The target is the transcription elongation factor GreA/GreB C-terminal domain-containing protein from Spirochaetaceae.

Target sequence: MTTTKNIHLSPTDHQKLSGILKSMKAKGNLKALHLKTLMAELSEAVIVPEGHIPENIVGMGSTVEYFNPLSKTTEKARLVFPVEADAEKRNISVLAPLGAALIGESAGTKVQCQAPDTTWVVEIISVTHQAEN

Starting minibinder sequence: SSDDEEVERQAKRLLFELAIIFGEEELYEDEDDEEEVEKLKNQIIRAARRVARKPADDKEEQRRLIREMRELLRRYERFLRRIREKARRRQQQ

The two are predicted to dock like this:
Amino acid sequence: MTTTKNIHLSPTDHQKLSGILKSMKAKGNLKALHLKTLMAELSEAVIVPEGHIPENIVGMGSTVEYFNPLSKTTEKARLVFPVEADAEKRNISVLAPLGAALIGESAGTKVQCQAPDTTWVVEIISVTHQAEN
Amino acid sequence: SSDDEEVERQAKRLLFELAIIFGEEELYEDEDDEEEVEKLKNQIIRAARRVARKPADDKEEQRRLIREMRELLRRYERFLRRIREKARRRQQQ
Repeated sequence: MTTTKNIHLSPTDHQKLSGILKSMKAKGNLKALHLKTLMAELSEAVIVPEGHIPENIVGMGSTVEYFNPLSKTTEKARLVFPVEADAEKRNISVLAPLGAALIGESAGTKVQCQAPDTTWVVEIISVTHQAEN
Repeated sequence: SSDDEEVERQAKRLLFELAIIFGEEELYEDEDDEEEVEKLKNQIIRAARRVARKPADDKEEQRRLIREMRELLRRYERFLRRIREKARRRQQQ
């Protein structure tokens, strides 16, 4: 059986994230392995209409419940673009090691998170996409 | 004791911050900002290594290391907040 991670993004989000990564590469700021991996995955991303990200797949704006192996607790975070990141709101940048590891993954999956000097395995418990108003 | 458990919990939360806060922000405009951030990131990584290696049997030292790492994280977040504000202004032009 073949298992494939495909990032699902709206056209607007795909253009925005692609622009960010291209700009970082042009400035020589695309150094971390998790960011190089994200750029490669983005080149194969599936473009979907807004609100059509598969239910159990982590996308931009998703709230992700995951098991933290260090604290041995379940935690929640919302996946956002860098300008919206806010530790107090539990908004995690898609460019952070955890954010890049989560995007495109399915609920129920154990994902490898490559932080500086260490690697963790987090387990995705659930994914919630925000309801449209 | 409950103090020992709280100190260990604080240390573990700080170590997980390495996965959350290092987003390689593309918002840096110039080489000076990038250089300052890279220095601060290296200081944070070194502080995290010290926190991870100190056993709980020296609680005073562990608390001191946690405070140092937390202060570095606060400086990093303040720097990024400033950079994000500059980035928002450019996008409005």

All structures and effects on binding described here are computational predictions, and none has been measured.

## Variant 1

In the starting binder, our first reference, Glu24 has no lasting target contact and Glu34 forms a salt bridge with target Lys31. What follows from mutating glutamate 24 to aspartate and glutamate 34 to lysine?

Result: Predicted binding is improved, and this becomes the reference. Asp24 hydrogen-bonds to target Ser93, and Lys34 to target Asn29. These bonds may outweigh the lost salt bridge, though neither mutation is tested alone.

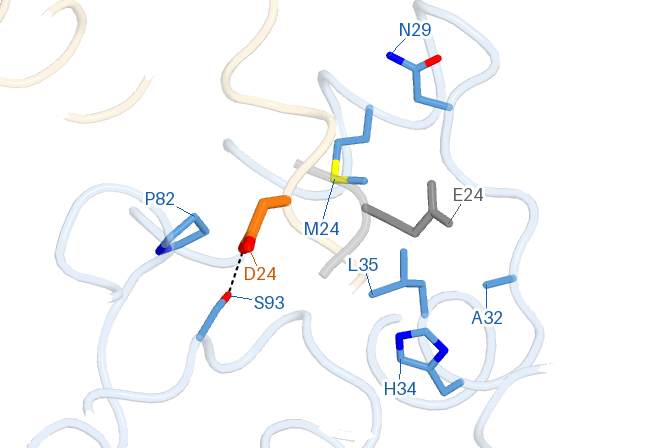
Glutamate 24 to aspartate, with the old side chain gray, the new one orange and target residues, including Pro82 and Ser93, blue. The close-ups each come from a single predicted structure, whose polar contacts are dashed; the text follows the consensus of the predictions, so the two can differ.

## Variant 2

Binder Lys12 rests against target Leu70, and Arg49 pairs with target Asp117. How does the binder respond to lysine 12 to glutamate with arginine 49 to glutamine?

Result: Predicted binding is essentially unchanged, so the reference stays. Glu12 only grazes the target, while Gln49 hydrogen-bonds to Asp117. A neutral donor can apparently stand in for the salt bridge here.

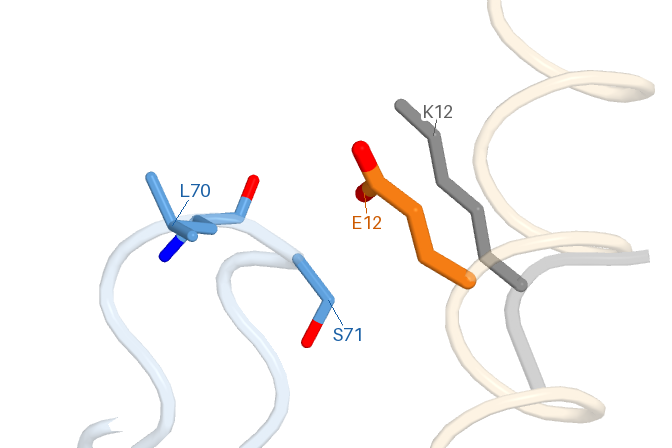
Lysine 12 to glutamate, beside target Leu70 and Ser71.

## Variant 3

Binder Arg49 pairs with target Asp117, while Arg84 bonds to the backbone of target Pro82 and touches Ala85. What about arginine 49 to lysine and arginine 84 to aspartate?

Result: Predicted affinity is far lower, and the pair is dropped. The model cannot place the binder reliably, so no contacts explain the loss. One possibility is that aspartate cannot donate a hydrogen bond to a backbone carbonyl.

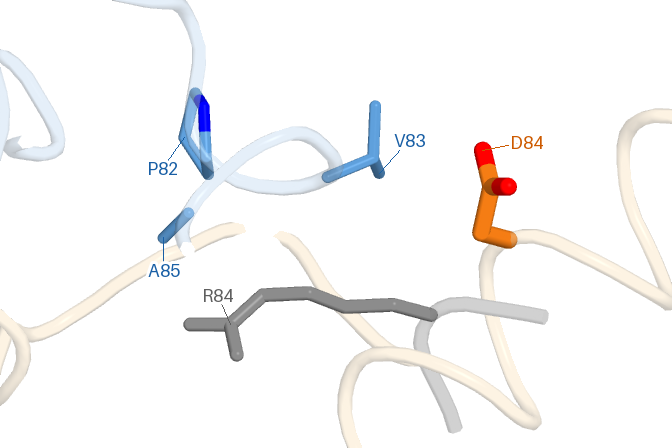
Arginine 84 to aspartate, with target Pro82, Val83 and Ala85.

## Variant 4

Binder loop residue Gly23 brushes target Leu95 and Ala96, and Glu26 lies against target Ile20, Met24 and Pro82. What do glycine 23 to valine and glutamate 26 to valine do?

Result: The variant ranks lower and is set aside. Both valines make nonpolar contacts, but binder Asp24 loses its bond to target Ser93. A branched side chain may distort the loop.

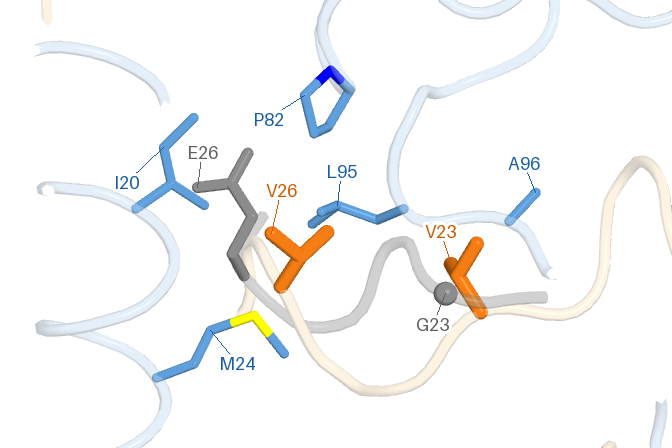
Glutamate 26 to valine and glycine 23 to valine, with target Ile20, Met24, Pro82, Leu95 and Ala96.

## Variant 5

Phe16, in the binder's first helix, sits among target Tyr66, Asn68, Leu70, Leu98, Trp120 and Val122. Binder Arg84 bonds to the target's Pro82 backbone. How do phenylalanine 16 to tryptophan and arginine 84 to lysine fare?

Result: The pair is predicted to strengthen binding and joins the reference. Trp16 gains target Pro69 and leaves Val122, while Lys84 bonds to the target's Ala85 backbone. The larger ring may cover this mostly hydrophobic patch better, although the lysine could also contribute.

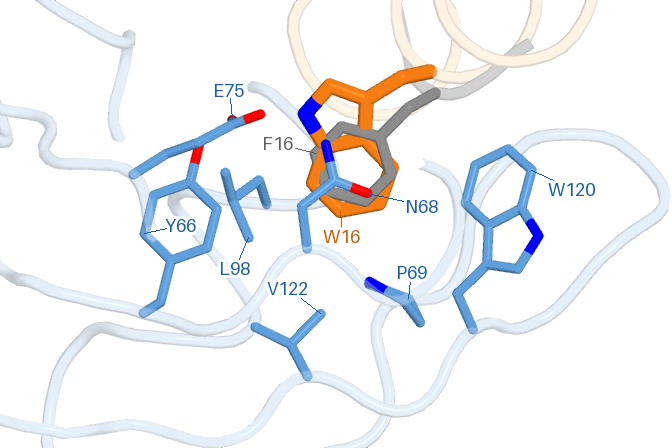
Phenylalanine 16 to tryptophan, among target Tyr66, Asn68, Pro69, Leu98 and Trp120.

## Variant 6

Binder Glu26 contacts target Ile20, Met24 and Pro82, whereas Phe79 has no regular partner on the target. What happens with glutamate 26 to serine and phenylalanine 79 to valine?

Result: Predicted affinity is about the same, and the reference stands. Ser26 retains only Met24, and Val79 stays off the interface. Glutamate's longer reach seems dispensable at this stage.

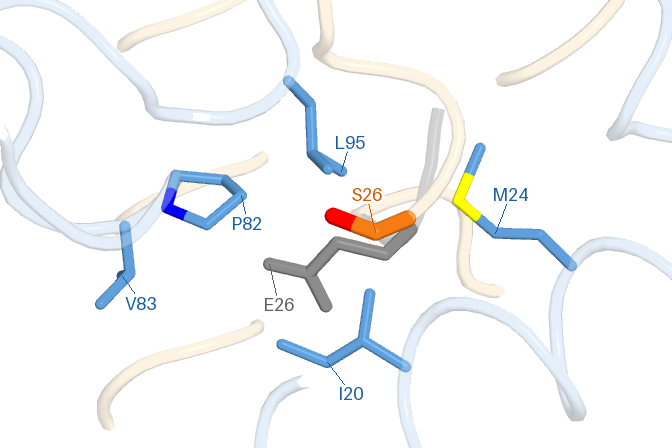
Glutamate 26 to serine, near target Ile20, Met24 and Pro82.

## Variant 7

Binder Leu27 skims target Val83, and Arg49 pairs with target Asp117. What is the effect of leucine 27 to valine with arginine 49 to alanine?

Result: By the model, this variant is much less likely to bind, and it is discarded. Val27 settles against target Pro82 and Val83, but Ala49 hardly reaches Asp117, and binder Leu18 and Ala19 leave target Trp120. Losing the polar link may loosen that side of the interface.

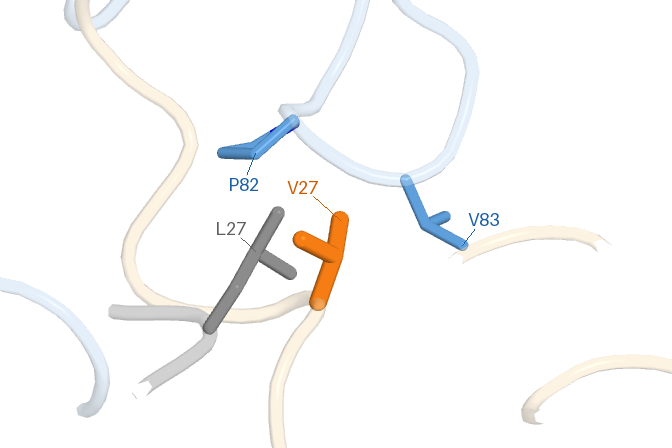
Leucine 27 to valine, beside target Pro82 and Val83.

## Variant 8

Binder Phe22 leans on target Pro116, next to the Asp117 held by binder Arg49. Where do phenylalanine 22 to leucine and arginine 49 to histidine lead?

Result: Predicted binding is reduced, so neither is kept. Leu22 still meets Pro116 and His49 hydrogen-bonds to Asp117, yet binder Leu18 and Ala19 slip off target Trp120. The shorter side chains may reseat the first helix.

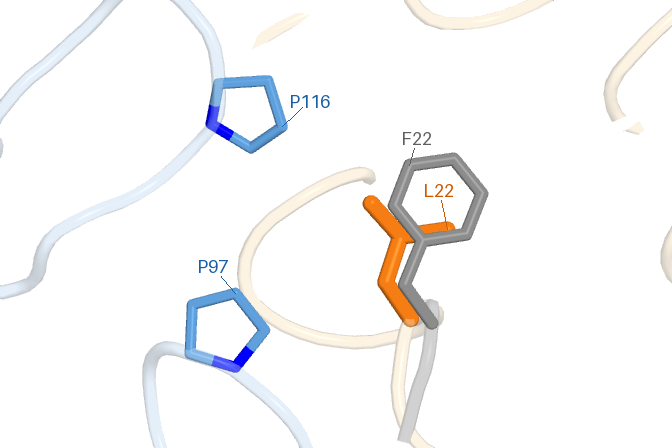
Phenylalanine 22 to leucine, with target Pro97 and Pro116.

## Variant 9

In the binder's second helix, Glu25 touches target Met24 and Leu27 grazes target Val83. What comes of glutamate 25 to aspartate and leucine 27 to glutamate?

Result: The variant ranks far lower and is abandoned. Glu27 gains a hydrogen bond to target Ser23 and a salt bridge with target Lys27, but Asp25 lies against target Pro82 and Leu95. Placing charge on that nonpolar surface may cost more than the new bonds return.

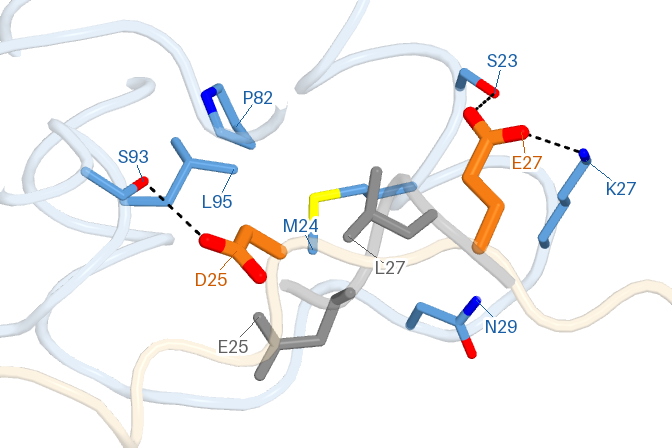
Glutamate 25 to aspartate and leucine 27 to glutamate, with target Ser23, Lys27, Pro82 and Leu95.

## Variant 10

Binder Leu18 rests on target Trp120, and the Gly23 backbone now bonds to target Ser93. How do leucine 18 to glutamine and glycine 23 to alanine compare?

Result: Predicted affinity falls sharply, and the reference holds. Gln18 shifts to target Pro116, while Ala23 trades the hydrogen bond for contact with target Leu95 and Ala96. As with valine, the loop may need a shape that only glycine adopts easily.

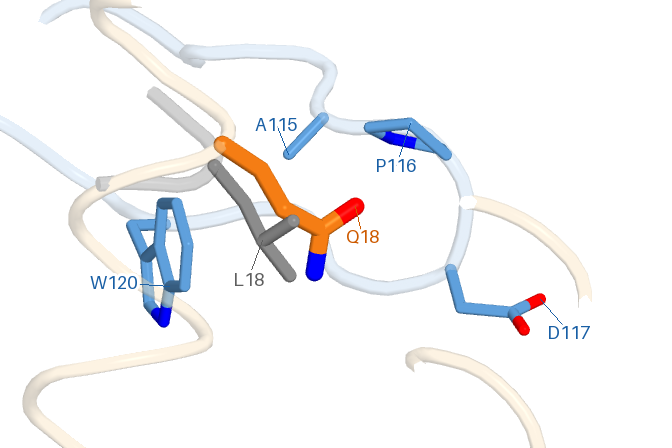
Leucine 18 to glutamine, near target Pro116 and Trp120.

## Variant 11

Binder Leu15 lightly touches target Leu70 and Trp120, while Glu38 makes no consistent contact. What do leucine 15 to lysine and glutamate 38 to aspartate bring?

Result: They are predicted to weaken binding and are left out. Asp38 remains unengaged. Lys15 lies along Trp120, possibly displacing binder Leu18 and Ala19, which both lose that ring.

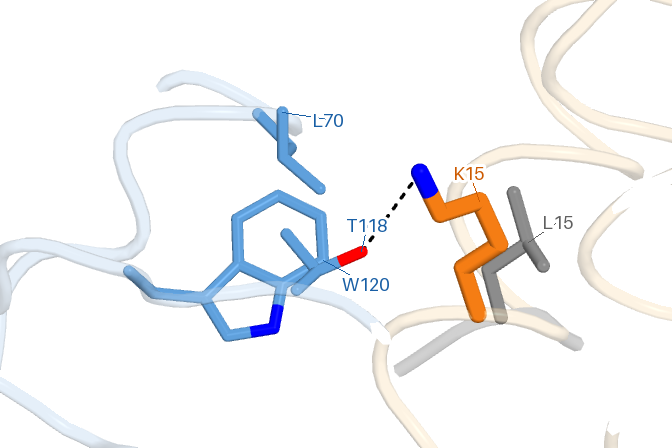
Leucine 15 to lysine, with target Leu70 and Trp120.

## Variant 12

Binder Lys12 contacts target Leu70, and Ile45 contacts target Pro116. What if we mutate lysine 12 to leucine and isoleucine 45 to valine?

Result: Predicted affinity is lower, leaving the reference in place. Leu12 keeps Leu70, but Val45 meets target Asp117 instead of Pro116, probably a poorer partner for a nonpolar side chain.

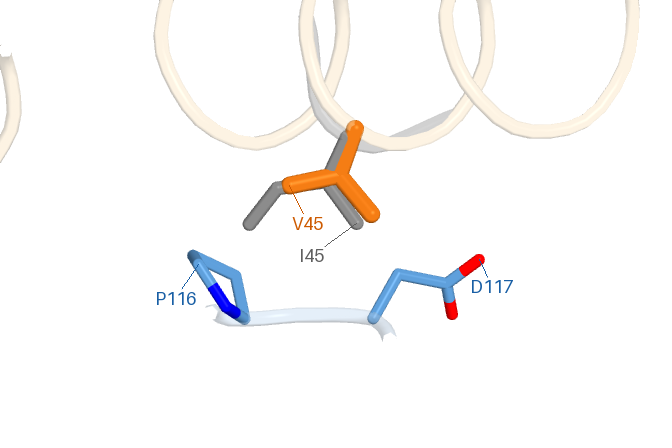
Isoleucine 45 to valine, beside target Pro116 and Asp117.

## Variant 13

Binder Lys34 hydrogen-bonds to target Asn29 and the Lys27 backbone, and Arg49 pairs with target Asp117. How does the model treat lysine 34 to phenylalanine with arginine 49 to tyrosine?

Result: The variant ranks lower and is not retained. Phe34 lies against Asn29 without hydrogen bonding. Tyr49 bonds to the target's Pro116 backbone, while binder Phe22 loses Pro116. The rings seem poor replacements for flexible, charged donors.

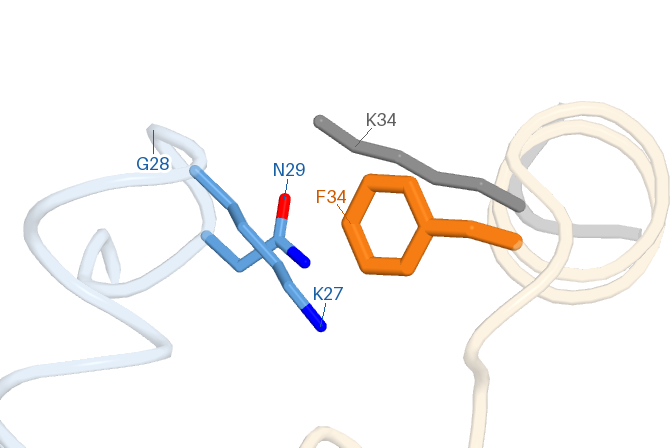
Lysine 34 to phenylalanine, with target Lys27, Gly28 and Asn29.

## Variant 14

Binder Ile21 brushes target Ala96 and Pro97, and Glu26 contacts target Ile20, Met24 and Pro82. What follows from isoleucine 21 to phenylalanine and glutamate 26 to leucine?

Result: Predicted binding is greatly reduced, and both are dropped. Phe21 reaches target Ala87, Leu26 loses Met24, and binder Leu18 and Ala19 leave target Trp120. The bulky ring may push the first helix out of position.

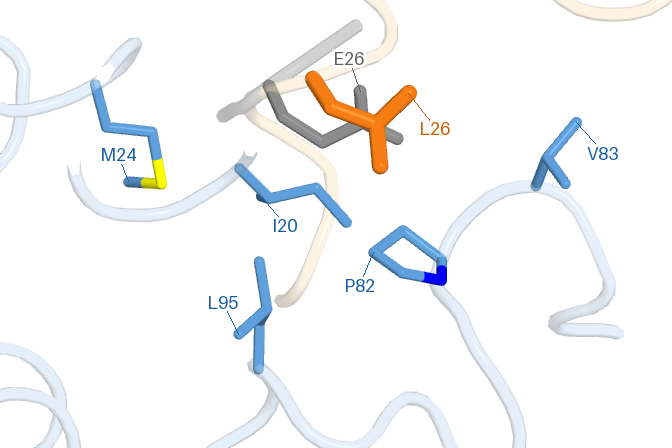
Glutamate 26 to leucine, near target Ile20, Met24 and Pro82.

## Variant 15

From the binder's third helix, Ile45 touches target Pro116 and Arg49 pairs with target Asp117. What about isoleucine 45 to arginine with arginine 49 to histidine?

Result: The pair is predicted to weaken binding greatly and is rejected. His49 hydrogen-bonds to Asp117, but Arg45 only skims it. Moving the charge apparently sacrifices the Pro116 contact without restoring the salt bridge.

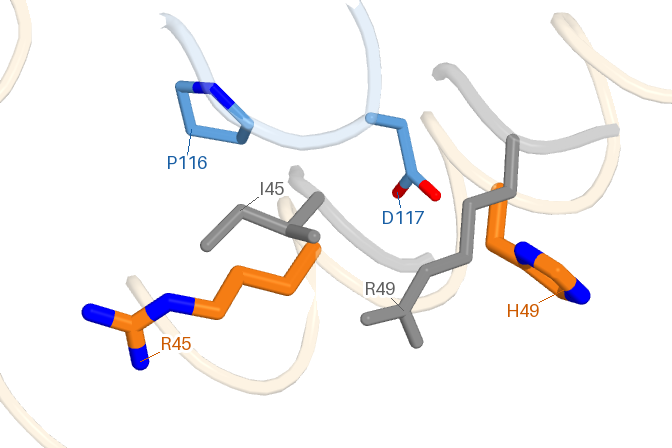
Isoleucine 45 to arginine and arginine 49 to histidine, with target Pro116 and Asp117.

## Variant 16

Binder Leu18 lies on target Trp120, and Phe22 on target Pro116. How do leucine 18 to proline and phenylalanine 22 to glycine fare?

Result: The model finds binding less likely, so the reference stays. Pro18 moves to Pro116, and Gly22 only grazes target Ser93 and Ala96. Proline may strain the helix, while glycine removes a broad nonpolar surface.

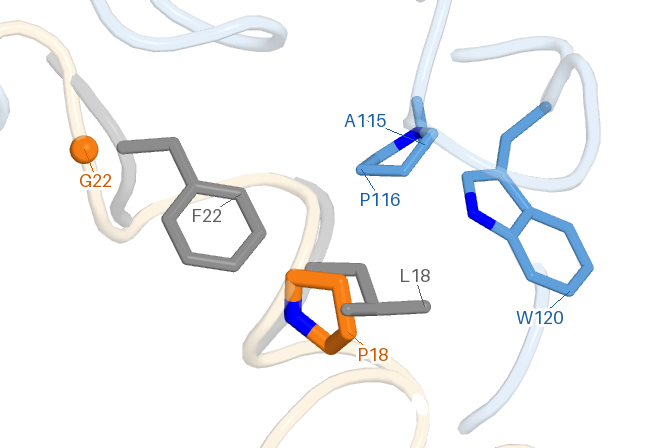
Leucine 18 to proline and phenylalanine 22 to glycine, near target Pro116 and Trp120.

## Variant 17

Binder Lys34 hydrogen-bonds to target Lys27 and Asn29, and Lys84 to the target's Ala85 backbone. What happens with lysine 34 to tyrosine and lysine 84 to valine?

Result: Predicted binding is reduced, and the lysines remain. Tyr34 rests against Asn29, and Val84 scarcely meets target Val83. The lost hydrogen bonds are a plausible cause.

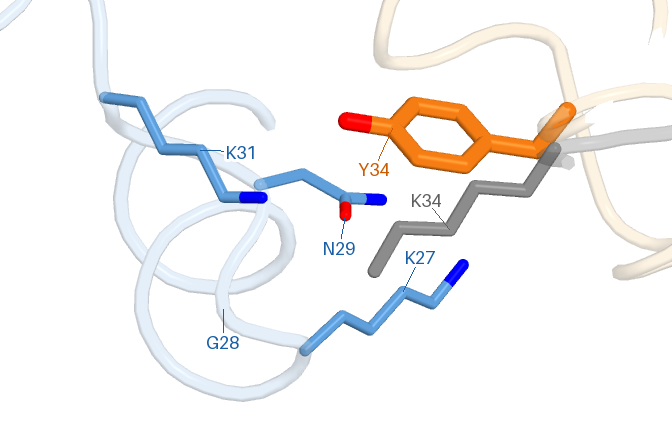
Lysine 34 to tyrosine, with target Lys27, Asn29 and Lys31.

## Variant 18

Binder Ile21 lightly contacts target Ala96 and Pro97, while Glu38 has no stable partner on the target. What do isoleucine 21 to serine and glutamate 38 to tryptophan do?

Result: The variant ranks far lower and is set aside. Ser21 keeps the faint contacts, and Trp38 meets target Asn29 and Lys31. Binder Leu18 slides from target Trp120 to Pro116, but the contacts do not clearly explain so large a loss.

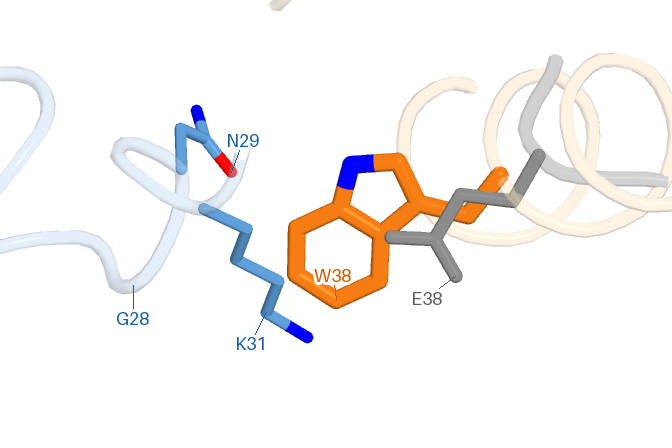
Glutamate 38 to tryptophan, beside target Asn29 and Lys31.

## Variant 19

Binder Glu17 makes no lasting target contact, and Leu18 rests on target Trp120. What comes of glutamate 17 to arginine with leucine 18 to glutamine?

Result: Predicted affinity is higher, and this becomes the reference. Arg17 stays off the interface, and Gln18 only brushes target Pro97, Pro116 and Trp120. Farther away, binder Glu26 moves from target Met24 to Lys31 and Leu35, and the binder's Leu27 backbone bonds to target Lys27. That rearrangement may explain the gain. Gln18 also appears in variant 10, so the loss there may owe more to Ala23.

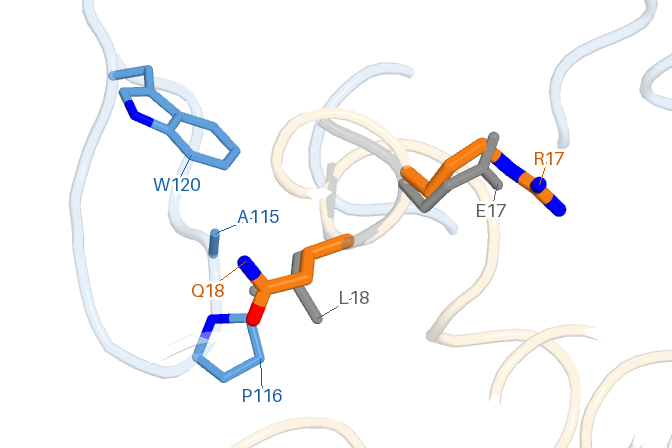
Leucine 18 to glutamine and glutamate 17 to arginine, with target Ala115, Pro116 and Trp120.

## What the target wants

Variant 19 is the best design, carrying the mutations of variants 1, 5 and 19. It ranks far higher than the start, and its interface is predicted with confidence.

Final sequence: SSDDEEVERQAKRLLWRQAIIFGDEELYEDEDDKEEVEKLKNQIIRAARRVARKPADDKEEQRRLIREMRELLRRYERFLRRIKEKARRRQQQ

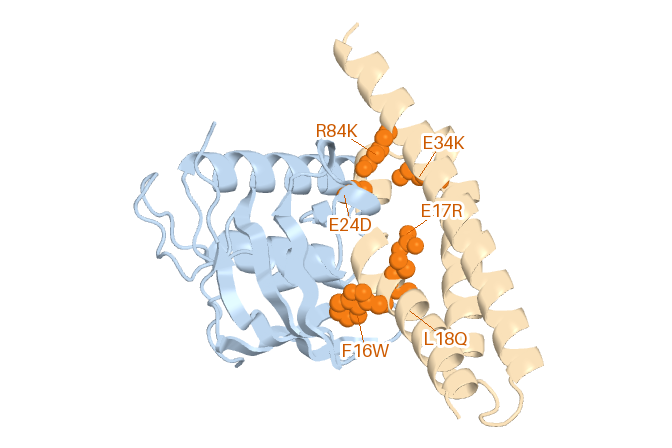
The final complex, with the target pale blue, the binder pale orange and side chains that differ from the start as orange spheres.

The predictions favor a large aromatic at binder position 16, against target Tyr66, Leu70, Leu98 and Trp120. Nearby, the binder's small Ala19 touches Trp120 and bonds backbone to backbone with Leu98. Nonpolar side chains suit binder position 20 against target Ile92, positions 22 and 45 against target Pro116, and position 27 against target Ile20, Met24, Pro82 and Leu95.

Around these patches, the model prefers polar residues: binder Asp24 for target Ser93, Glu26 for the target backbone at Lys31 and Ala32, Lys34 for target Asn29, and Lys84 for the target backbone near Pro82. Target Asp117 appears best served by a long donor at binder position 49, arginine or perhaps glutamine.

The predictions argue against replacing binder Gly23, Ile21 or Ile45, putting rings at 34 or 49, and placing acids at 27 or 84. Since every mutation is tested in a pair, these preferences remain inferences.